# Mutating an antibody against the BRWD1 bromodomain

The antibody covered a surface of helices and adjoining loops on the bromodomain of human Bromodomain and WD repeat-containing protein 1 (BRWD1). This surface mixed charged side chains with small hydrophobic patches and exposed backbone.

Target sequence: WGQKSRDEECDRIISGIDQLLNLDIAAAFAGPVDLCTYPKYCTVVAYPTDLYTIRMRLVNRFYRRLSALVWEVRYIEHNARTFNEPESVIARSAKKITDQLLKFIKNQ

Starting antibody Fv: VH: EVQLVQSGAEVKKPGESLKISCKGSGYTSTKYTIGWVRQMPGKGLEWMGYILLYNSKIRYSEKFKVQVTISADKSISTAYLQWSSLKASDTAMYYCARSDLQVFAPGIFDVWGQGTLVTVSS VL: DIVMTQTPLSLSVTPGQPASISCRSSQSVVDSDGYNLLHWYLQKPGQSPQLLIYEASNRFSGVPDRFSGSGSGTDFTLKISRVEAEDVGVYYCMQDLDNLLTFGQGTKVEIK

The two are predicted to dock like this:
């Protein structure tokens, strides 16, 4: 974790996630993929994750290293590109969300 | 399979209030938008606004933001369009339409309701 | 607001012949990633609108391949390679740049 305590950094990043959740494109990543609509999702995506899951893990101080958090954040985009066409609307939205969150994590 | 079912036709007088509904079925997610589109008799389509069901965030067309209220009850997958005081110029067909946010952007409407005819006459 | 202008407003087509509809925006409808945020809908007589084309050129699921979209920036075209009786209706372009949506005025397509 950076120069600040882990608790301060987790709380800052939680606030950043809450700001991202106000974007219209964030709705797709605001919780797990709906398996009723996409029943084969878990056969294609090995490590599902979303903004709410990451937020909860920050609240519970799950991540021991910043690199673990960064790794999971990158899976939002990775999963969208795995399940959908690479240039699809949803894959592009996943990249925007991931890029903004990573920028927020690094700007302190 | 996926459907939007709107409330029935309405005949109203100027000054009366009205709330029409759009109920979704065939899915359980809140990861979609419901938009409202007006079509005046013999005229084209006009976007009024949309609501994101997962957080109830609303975007209005500037033309309609003071004329109508958009709301939702996500526990019953239902969006609403509401007037506090109808005018004769509100006589139109009103469509709801959804965008699946796991596939599209909020403004790409892939499923449409059957429409609700609202007639306002003195 | 971005104004969408369609031409022609009305089109009579002999069955089996091509049709072409133009849509022009008052300003660019290209997003920051270079994608054209321009969509086409069809409203058949007595029916609700239906999505035909999204992002200028992508056919929606179930749309026949005789429908094609093209164009960029401010000028867009919907083409029907061979018009069929079921293609009768009003065609609308729509833009959604910055989550603010505007429709064109519509183009009525009829069989003559």
């Amino acid at each position: 974790w950076g120069q600040k305590s882990r608790d301060e950094e987790c709380d800052r990043i939680i606030s950043g996630i809450d700001q991202l959740l106000n974007l219209d494109i964030a709705a797709a990543f605001a919780g797990p993929v709906d398996l009723c609509t996409y029943p084969k999702y878990c056969t294609v995506v090995a490590y599902p994750t979303d903004l709410y899951t990451i937020r909860m893990r920050l609240v519970n101080r799950f991540y021991r290293r910043l690199s673990a958090l960064v790794w999971e954040v990158r899976y939002i985009e990775h999963n969208a590109r795995t399940f959908n066409e690479p240039e699809s609307v949803i894959a592009r939205s996943a990249k925007k969300i991931t890029d903004q969150l990573l920028k927020f994590i690094k700007n302190q | 399979e996926v459907q939007l079912v709107q409330s029935g036709a309405e005949v109203k007088k100027p000054g009366e209030s009205l709330k029409i509904s759009c109920k979704g079925s065939g899915y359980t997610s809140t990861k979609y938008t419901i938009g409202w589109v007006r079509q005046m008799p013999g005229k084209g389509l006009e976007w009024m606004g949309y609501i994101l069901l997962y957080n109830s965030k609303i975007r209005y067309s500037e033309k309609f933001k003071v004329q109508v209220t958009i709301s939702a009850d996500k526990s019953i997958s239902t969006a609403y369009l509401q007037w506090s005081s109808l005018k004769a110029s509100d006589t139109a067909m009103y469509y709801c339409a959804r965008s699946d946010l796991q596939v599209f952007a909020p403004g790409i409407f892939d499923v449409w309701g059957q429409g609700t005819l609202v007639t306002v006459s003195s | 607001d971005i104004v969408m202008t369609q031409t022609p407003l009305s089109l009579s087509v002999t069955p089996g012949q091509p049709a072409s509809i133009s849509c022009r925006s008052s300003q660019s409808v290209v997003d920051s990633d270079g994608y054209n945020l321009l969509h086409w809908y069809l409203q058949k007589p007595g029916q609700s609108p239906q999505l035909l084309i999204y992002e200028a050129s992508n056919r929606f699921s179930g749309v026949p391949d005789r429908f094609s979209g093209s164009g960029s920036g401010t000028d867009f075209t919907l083409k029907i390679s061979r018009v069929e009786a079921e293609d009768v209706g009003v065609y609308y372009c729509m833009q959604d740049l910055d989550n603010l949506l505007t429709f064109g005025q519509g183009t009525k397509v009829e069989i003559k």

All structures and binding effects described here were computed, and none was measured. Residues are numbered sequentially along each chain, without an antibody numbering scheme.

In the starting model, heavy CDR-H2 gathered around target D24, while CDR-H1 and CDR-H3 followed the target from A27 to Y38. The light chain met target E87, R92 and K96. Each candidate was made from, and compared with, the template, meaning the best design up to that point.

1. With heavy Q102->G/F104->G in the sequence, predicted affinity was far lower. In the template's CDR-H3, heavy Q102 had hydrogen-bonded to the backbone of target D34 and rested against target Y38, while heavy F104 only grazed target V89. The candidate could not be placed reliably on the target. Glycine removes side-chain contacts and loosens a loop, and either effect may have contributed. The template was kept.

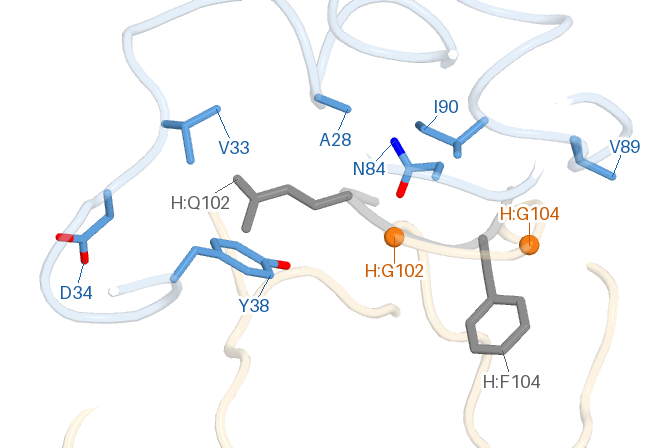
Heavy Q102->G/F104->G near target D34, Y38 and V89, with old side chains in gray, new ones in orange and target residues in blue. Here and below, any dashes link polar atoms that lie close in one sampled model; the discussion ignores those that don't recur across predictions.

2. The heavy S29->H/Y54->F form was predicted to grip the target about as tightly as the template. In CDR-H1, heavy H29 lay against target D34, as the serine had. In CDR-H2, heavy F54 still touched target A27 and A30 but, lacking a hydroxyl, lost the hydrogen bond to the backbone of target L21. Heavy T28 gained a hydrogen bond to target D34, while heavy D100 and Q102 lost theirs to target Y38 and D34. These changes apparently balanced, and neither mutation was adopted.

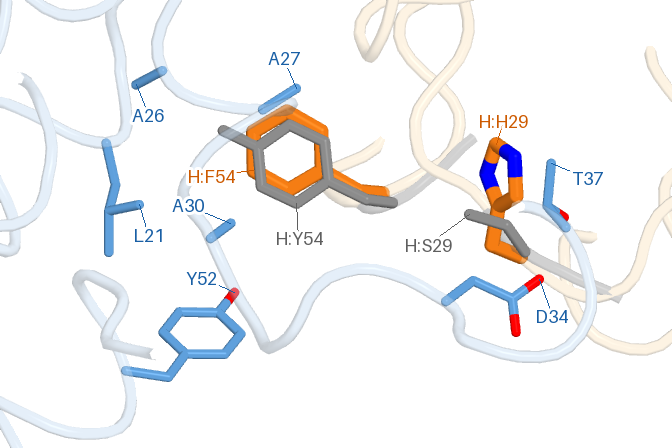
Heavy S29->H/Y54->F with target L21, A27, A30 and D34.

3. For heavy Y54->F/Q102->G, the computed result was a loss of binding relative to the template. Heavy F54 behaved as before, but heavy G102 gave up the backbone bond to target D34 and merely brushed target Y38, N84 and I90. Heavy T28 and S29 gained hydrogen bonds to target D34, while heavy K31 lost its packing against target G31. Since candidate 2 had tolerated the phenylalanine, the missing glutamine was the likelier cause, although it was not tested alone. The template remained.

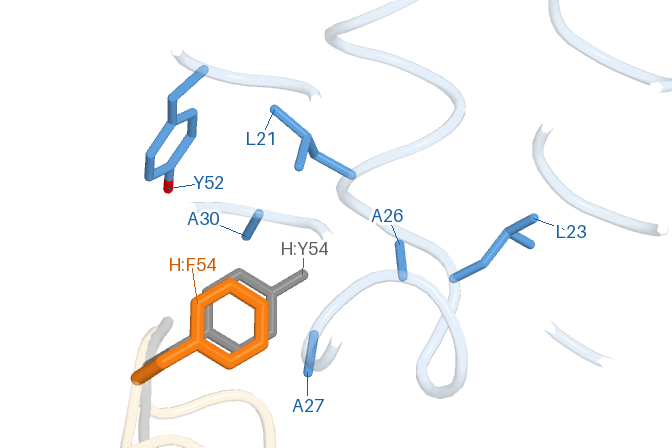
Heavy Y54->F beside target L21, A27, A30 and Y52.

4. Carrying heavy Y54->W/D100->A and light D33->W/Y35->V, the modelled complex appeared far less stable than the template. Heavy D100 had hydrogen-bonded to target Y38, and heavy Y54 to the backbone of target L21. In CDR-L1, light D33 had formed a salt bridge with target K96, while light Y35 had bonded to target E87 and leaned on target R92. No dependable binding geometry emerged, plausibly because both chains lost polar partners at once. The candidate was discarded.

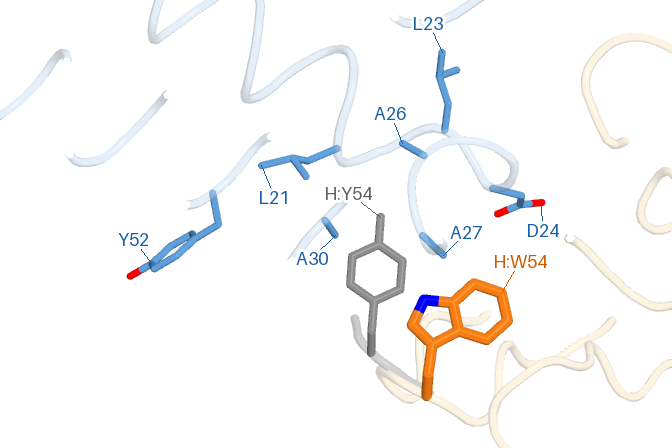
Heavy Y54->W with target L21, D24, A27 and A30.

5. Heavy K31->F/Y54->F/Q102->K with light V30->E gave a large loss in predicted affinity. Heavy K31 had lain along target A27, A28 and G31, hydrogen-bonding to the backbone of target A28, G31 and P32. A lysine amino group suits such a cluster of carbonyls, whereas phenylalanine cannot donate to them. The backbone-binding heavy Y54 and Q102 were also replaced, while light V30 had made no lasting contact. The candidate's placement was too uncertain to separate these effects, and the template stood.

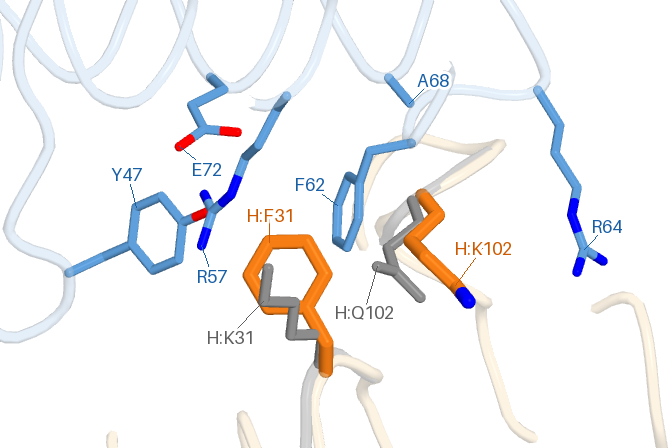
Heavy K31->F/Q102->K near target Y47, F62 and R64, with the template superimposed on the candidate.

6. Once heavy S29->K/K31->M/Q102->F and light D33->W were introduced, expected affinity was lower. The original residues had reached the target from A27 to Y38 and at K96, but the new contacts could not be assigned with confidence. Methionine resembles lysine in length without its amino group, phenylalanine lacks glutamine's amide, and tryptophan cannot form a salt bridge. Added hydrophobic surface apparently did not repay the polar losses, and the mutations were dropped.

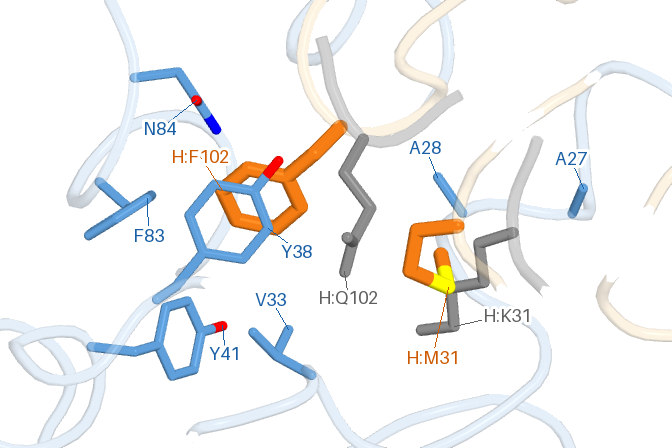
Heavy K31->M/Q102->F with target A27, A28, V33 and Y38.

7. The form bearing heavy F104->E and light D33->L was predicted to hold the target far less tightly. It put a charge where heavy F104 had skimmed the hydrophobic target V89, and it removed the acidic partner of target K96. Either change could have been costly, but there was no trustworthy model of the complex to distinguish them. The template was retained.

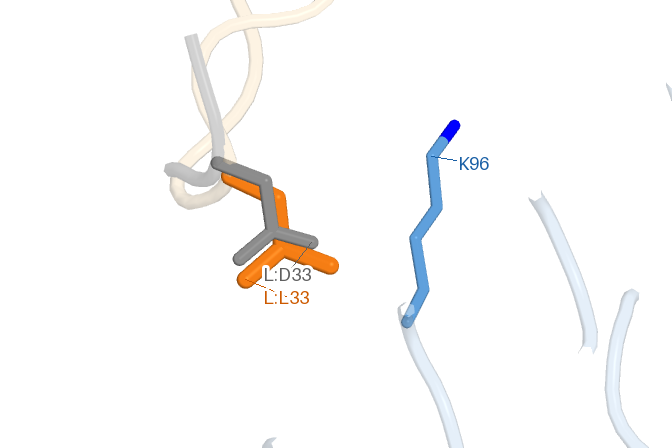
Light D33->L and target K96, with the template superimposed on the candidate.

8. For heavy F104->L with light N58->K, the computed result was a gain in binding over the template. Heavy L104 touched target V89 as lightly as the phenylalanine had. In CDR-L2, light N58 had made no persistent contact, whereas the longer lysine hydrogen-bonded to the backbone of target E87. That bond may have outweighed repulsion from the nearby target R92, although the leucine could also have contributed. This candidate became the template.

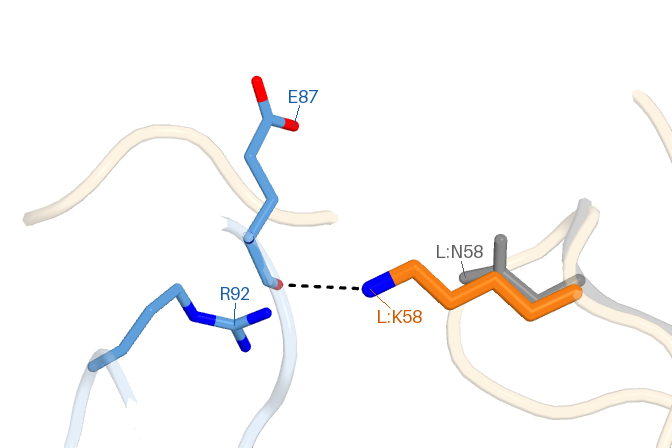
Light N58->K beside target E87 and R92.

9. With heavy K31->F/P106->Y, the modelled complex appeared much less stable than the new template. The backbone bonds of heavy K31 were again forfeited, and a bulky tyrosine replaced the CDR-H3 proline that had sat against target D24. The antibody found no convincing position. Lost hydrogen bonds, crowding and an altered loop shape were all possible causes. Neither mutation was kept.

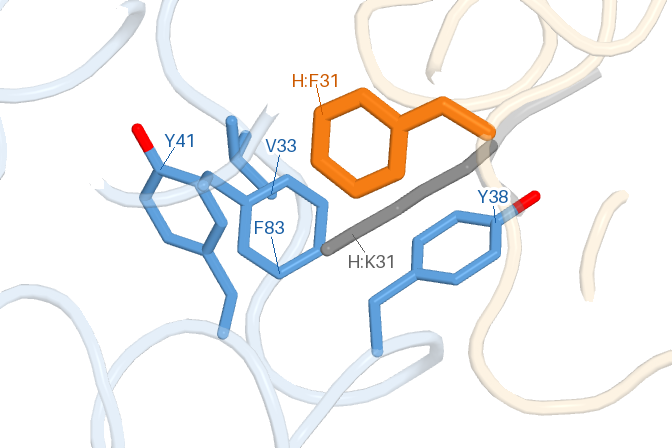
Heavy K31->F near target V33, Y38, Y41 and F83, with the template superimposed on the candidate.

10. Heavy N55->W/R59->N/D100->V with light Y35->D showed a large drop in computed affinity. In the template, heavy N55 had bonded to the backbone of target L21, heavy R59 had paired with the charge of target D24, and heavy D100 had bonded to target Y38. Light Y35 had rested on target R92. The new arrangement was unresolved, but disturbing such widely spread contacts probably left too little support. The template was unchanged.

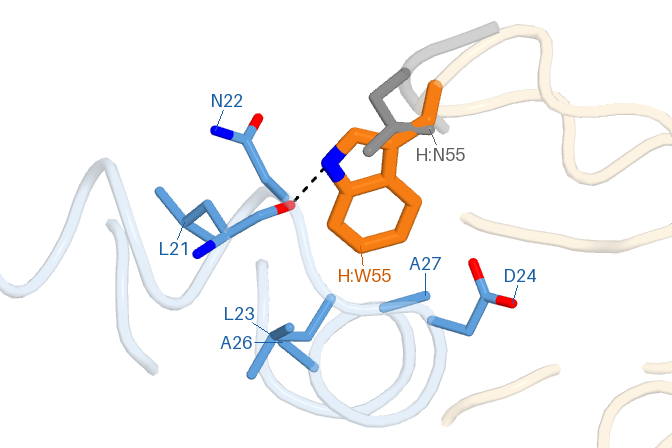
Heavy N55->W with target L21, N22 and D24.

11. With heavy L52->Y/K57->Y in place, predicted affinity fell sharply. Heavy L52 had pressed against target D24, while heavy K57 had formed a salt bridge with that aspartate and bonded to the backbone of target N22. The tyrosines removed a complementary charge and may have crowded CDR-H2, although the model was too uncertain to show this. The candidate was set aside.

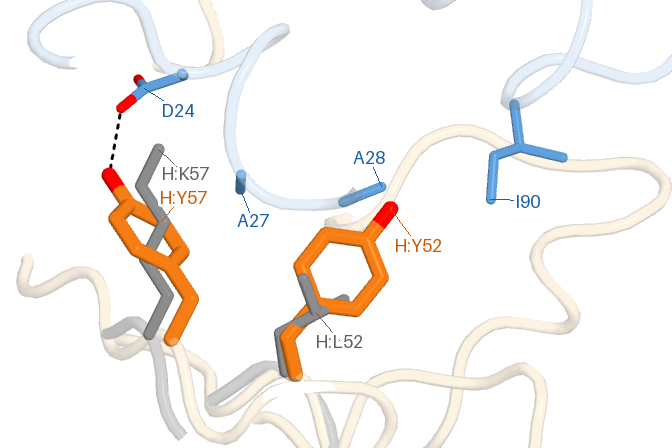
Heavy L52->Y/K57->Y near target D24, A27 and A28, with the template superimposed on the candidate.

12. The form with heavy Y54->F and light D33->W/Y35->A/K58->N was predicted to grip less tightly. Heavy F54 lay against target L21, A27, A30 and Y52 but lost the template's hydrogen bond to target Y52. Light W33 exchanged a salt bridge for packing against target R92 and K96, light A35 scarcely reached target R92, and light N58 surrendered the bond to target E87. Heavy-chain contacts elsewhere showed both gains and losses. The new packing seemed a poor substitute for the polar interactions, and the template stayed.

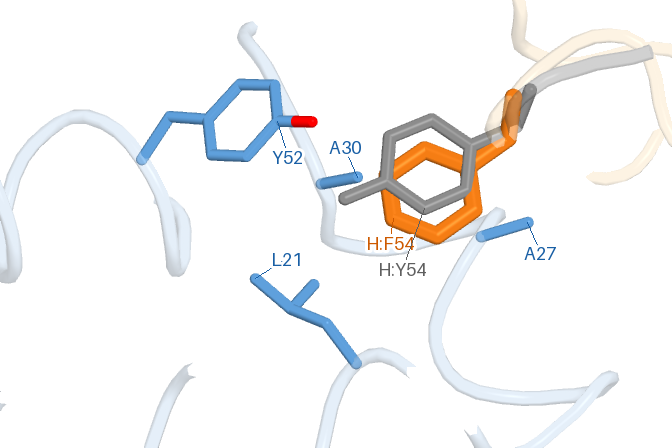
Heavy Y54->F with target L21, A27, A30 and Y52.

13. For heavy Y54->L/V103->S, the computed result was stronger binding than the template's. Heavy L54 still touched target A27 but no longer target A30 or Y52. Heavy S103 only grazed target Y38, where the valine had packed. These local losses did not explain the gain. Elsewhere, however, heavy L101, Q102 and P106 gained packing against target A28, V33 and I25, respectively, while heavy K31 left target A27. The smaller side chains may together have let CDR-H3 settle more closely. Both mutations were carried forward.

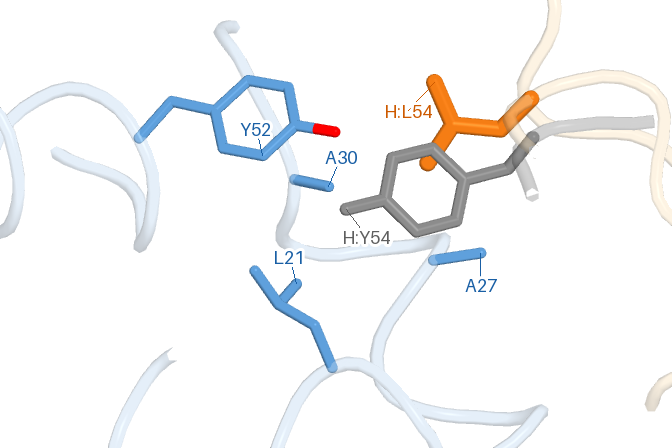
Heavy Y54->L with target L21, A27, A30 and Y52.

14. Carrying heavy I58->T and light S32->D/A56->V/L101->I, the modelled complex appeared more stable than the template. None of these positions contacted the target consistently, before or after mutation. Heavy L52 shifted its packing from target D24 to A27, but the contacts offered no clear explanation. An indirect effect on loop conformation was possible. The whole set was adopted.

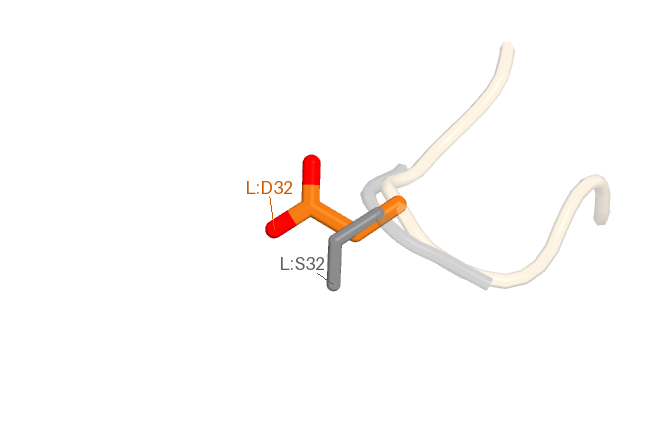
Light S32->D, with no target residue close enough to be drawn.

Candidate 14 was the best design overall. It combined heavy Y54->L/I58->T/V103->S/F104->L with light S32->D/A56->V/N58->K/L101->I. Its predicted binding was far better than that of the starting antibody, and its interface was modelled with moderate confidence.

Final antibody Fv: VH: EVQLVQSGAEVKKPGESLKISCKGSGYTSTKYTIGWVRQMPGKGLEWMGYILLLNSKTRYSEKFKVQVTISADKSISTAYLQWSSLKASDTAMYYCARSDLQSLAPGIFDVWGQGTLVTVSS VL: DIVMTQTPLSLSVTPGQPASISCRSSQSVVDDDGYNLLHWYLQKPGQSPQLLIYEVSKRFSGVPDRFSGSGSGTDFTLKISRVEAEDVGVYYCMQDLDNLITFGQGTKVEIK

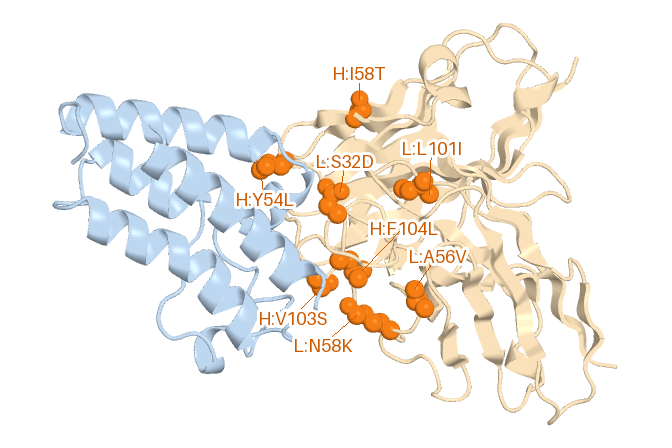
The final complex, with the target in pale blue, the antibody in pale orange and side chains that differ from the start as orange spheres.

For this target, the predictions favored a binder that preserved its polar anchors. Target D24 was met by positive charges at heavy K57 and R59 and by the hydroxyl of heavy Y50. Exposed target backbone suited the long hydrogen-bond donors heavy K31 and Q102, and target Y38 suited the acceptor heavy D100. Acidic light D33 and E55 paired with target K96 and R92, while light Y35 and K58 hydrogen-bonded to target E87.

Around these anchors, the predictions favored modest side chains: leucine at heavy 52, 54, 101 and 104, serine at heavy 103 and proline at heavy 106. They disfavored combinations that put glycine into CDR-H3, placed bulky aromatics near target D24, or traded polar anchors for hydrophobic residues. Because the mutations always came in groups, these preferences were better supported for the combinations than for any single residue.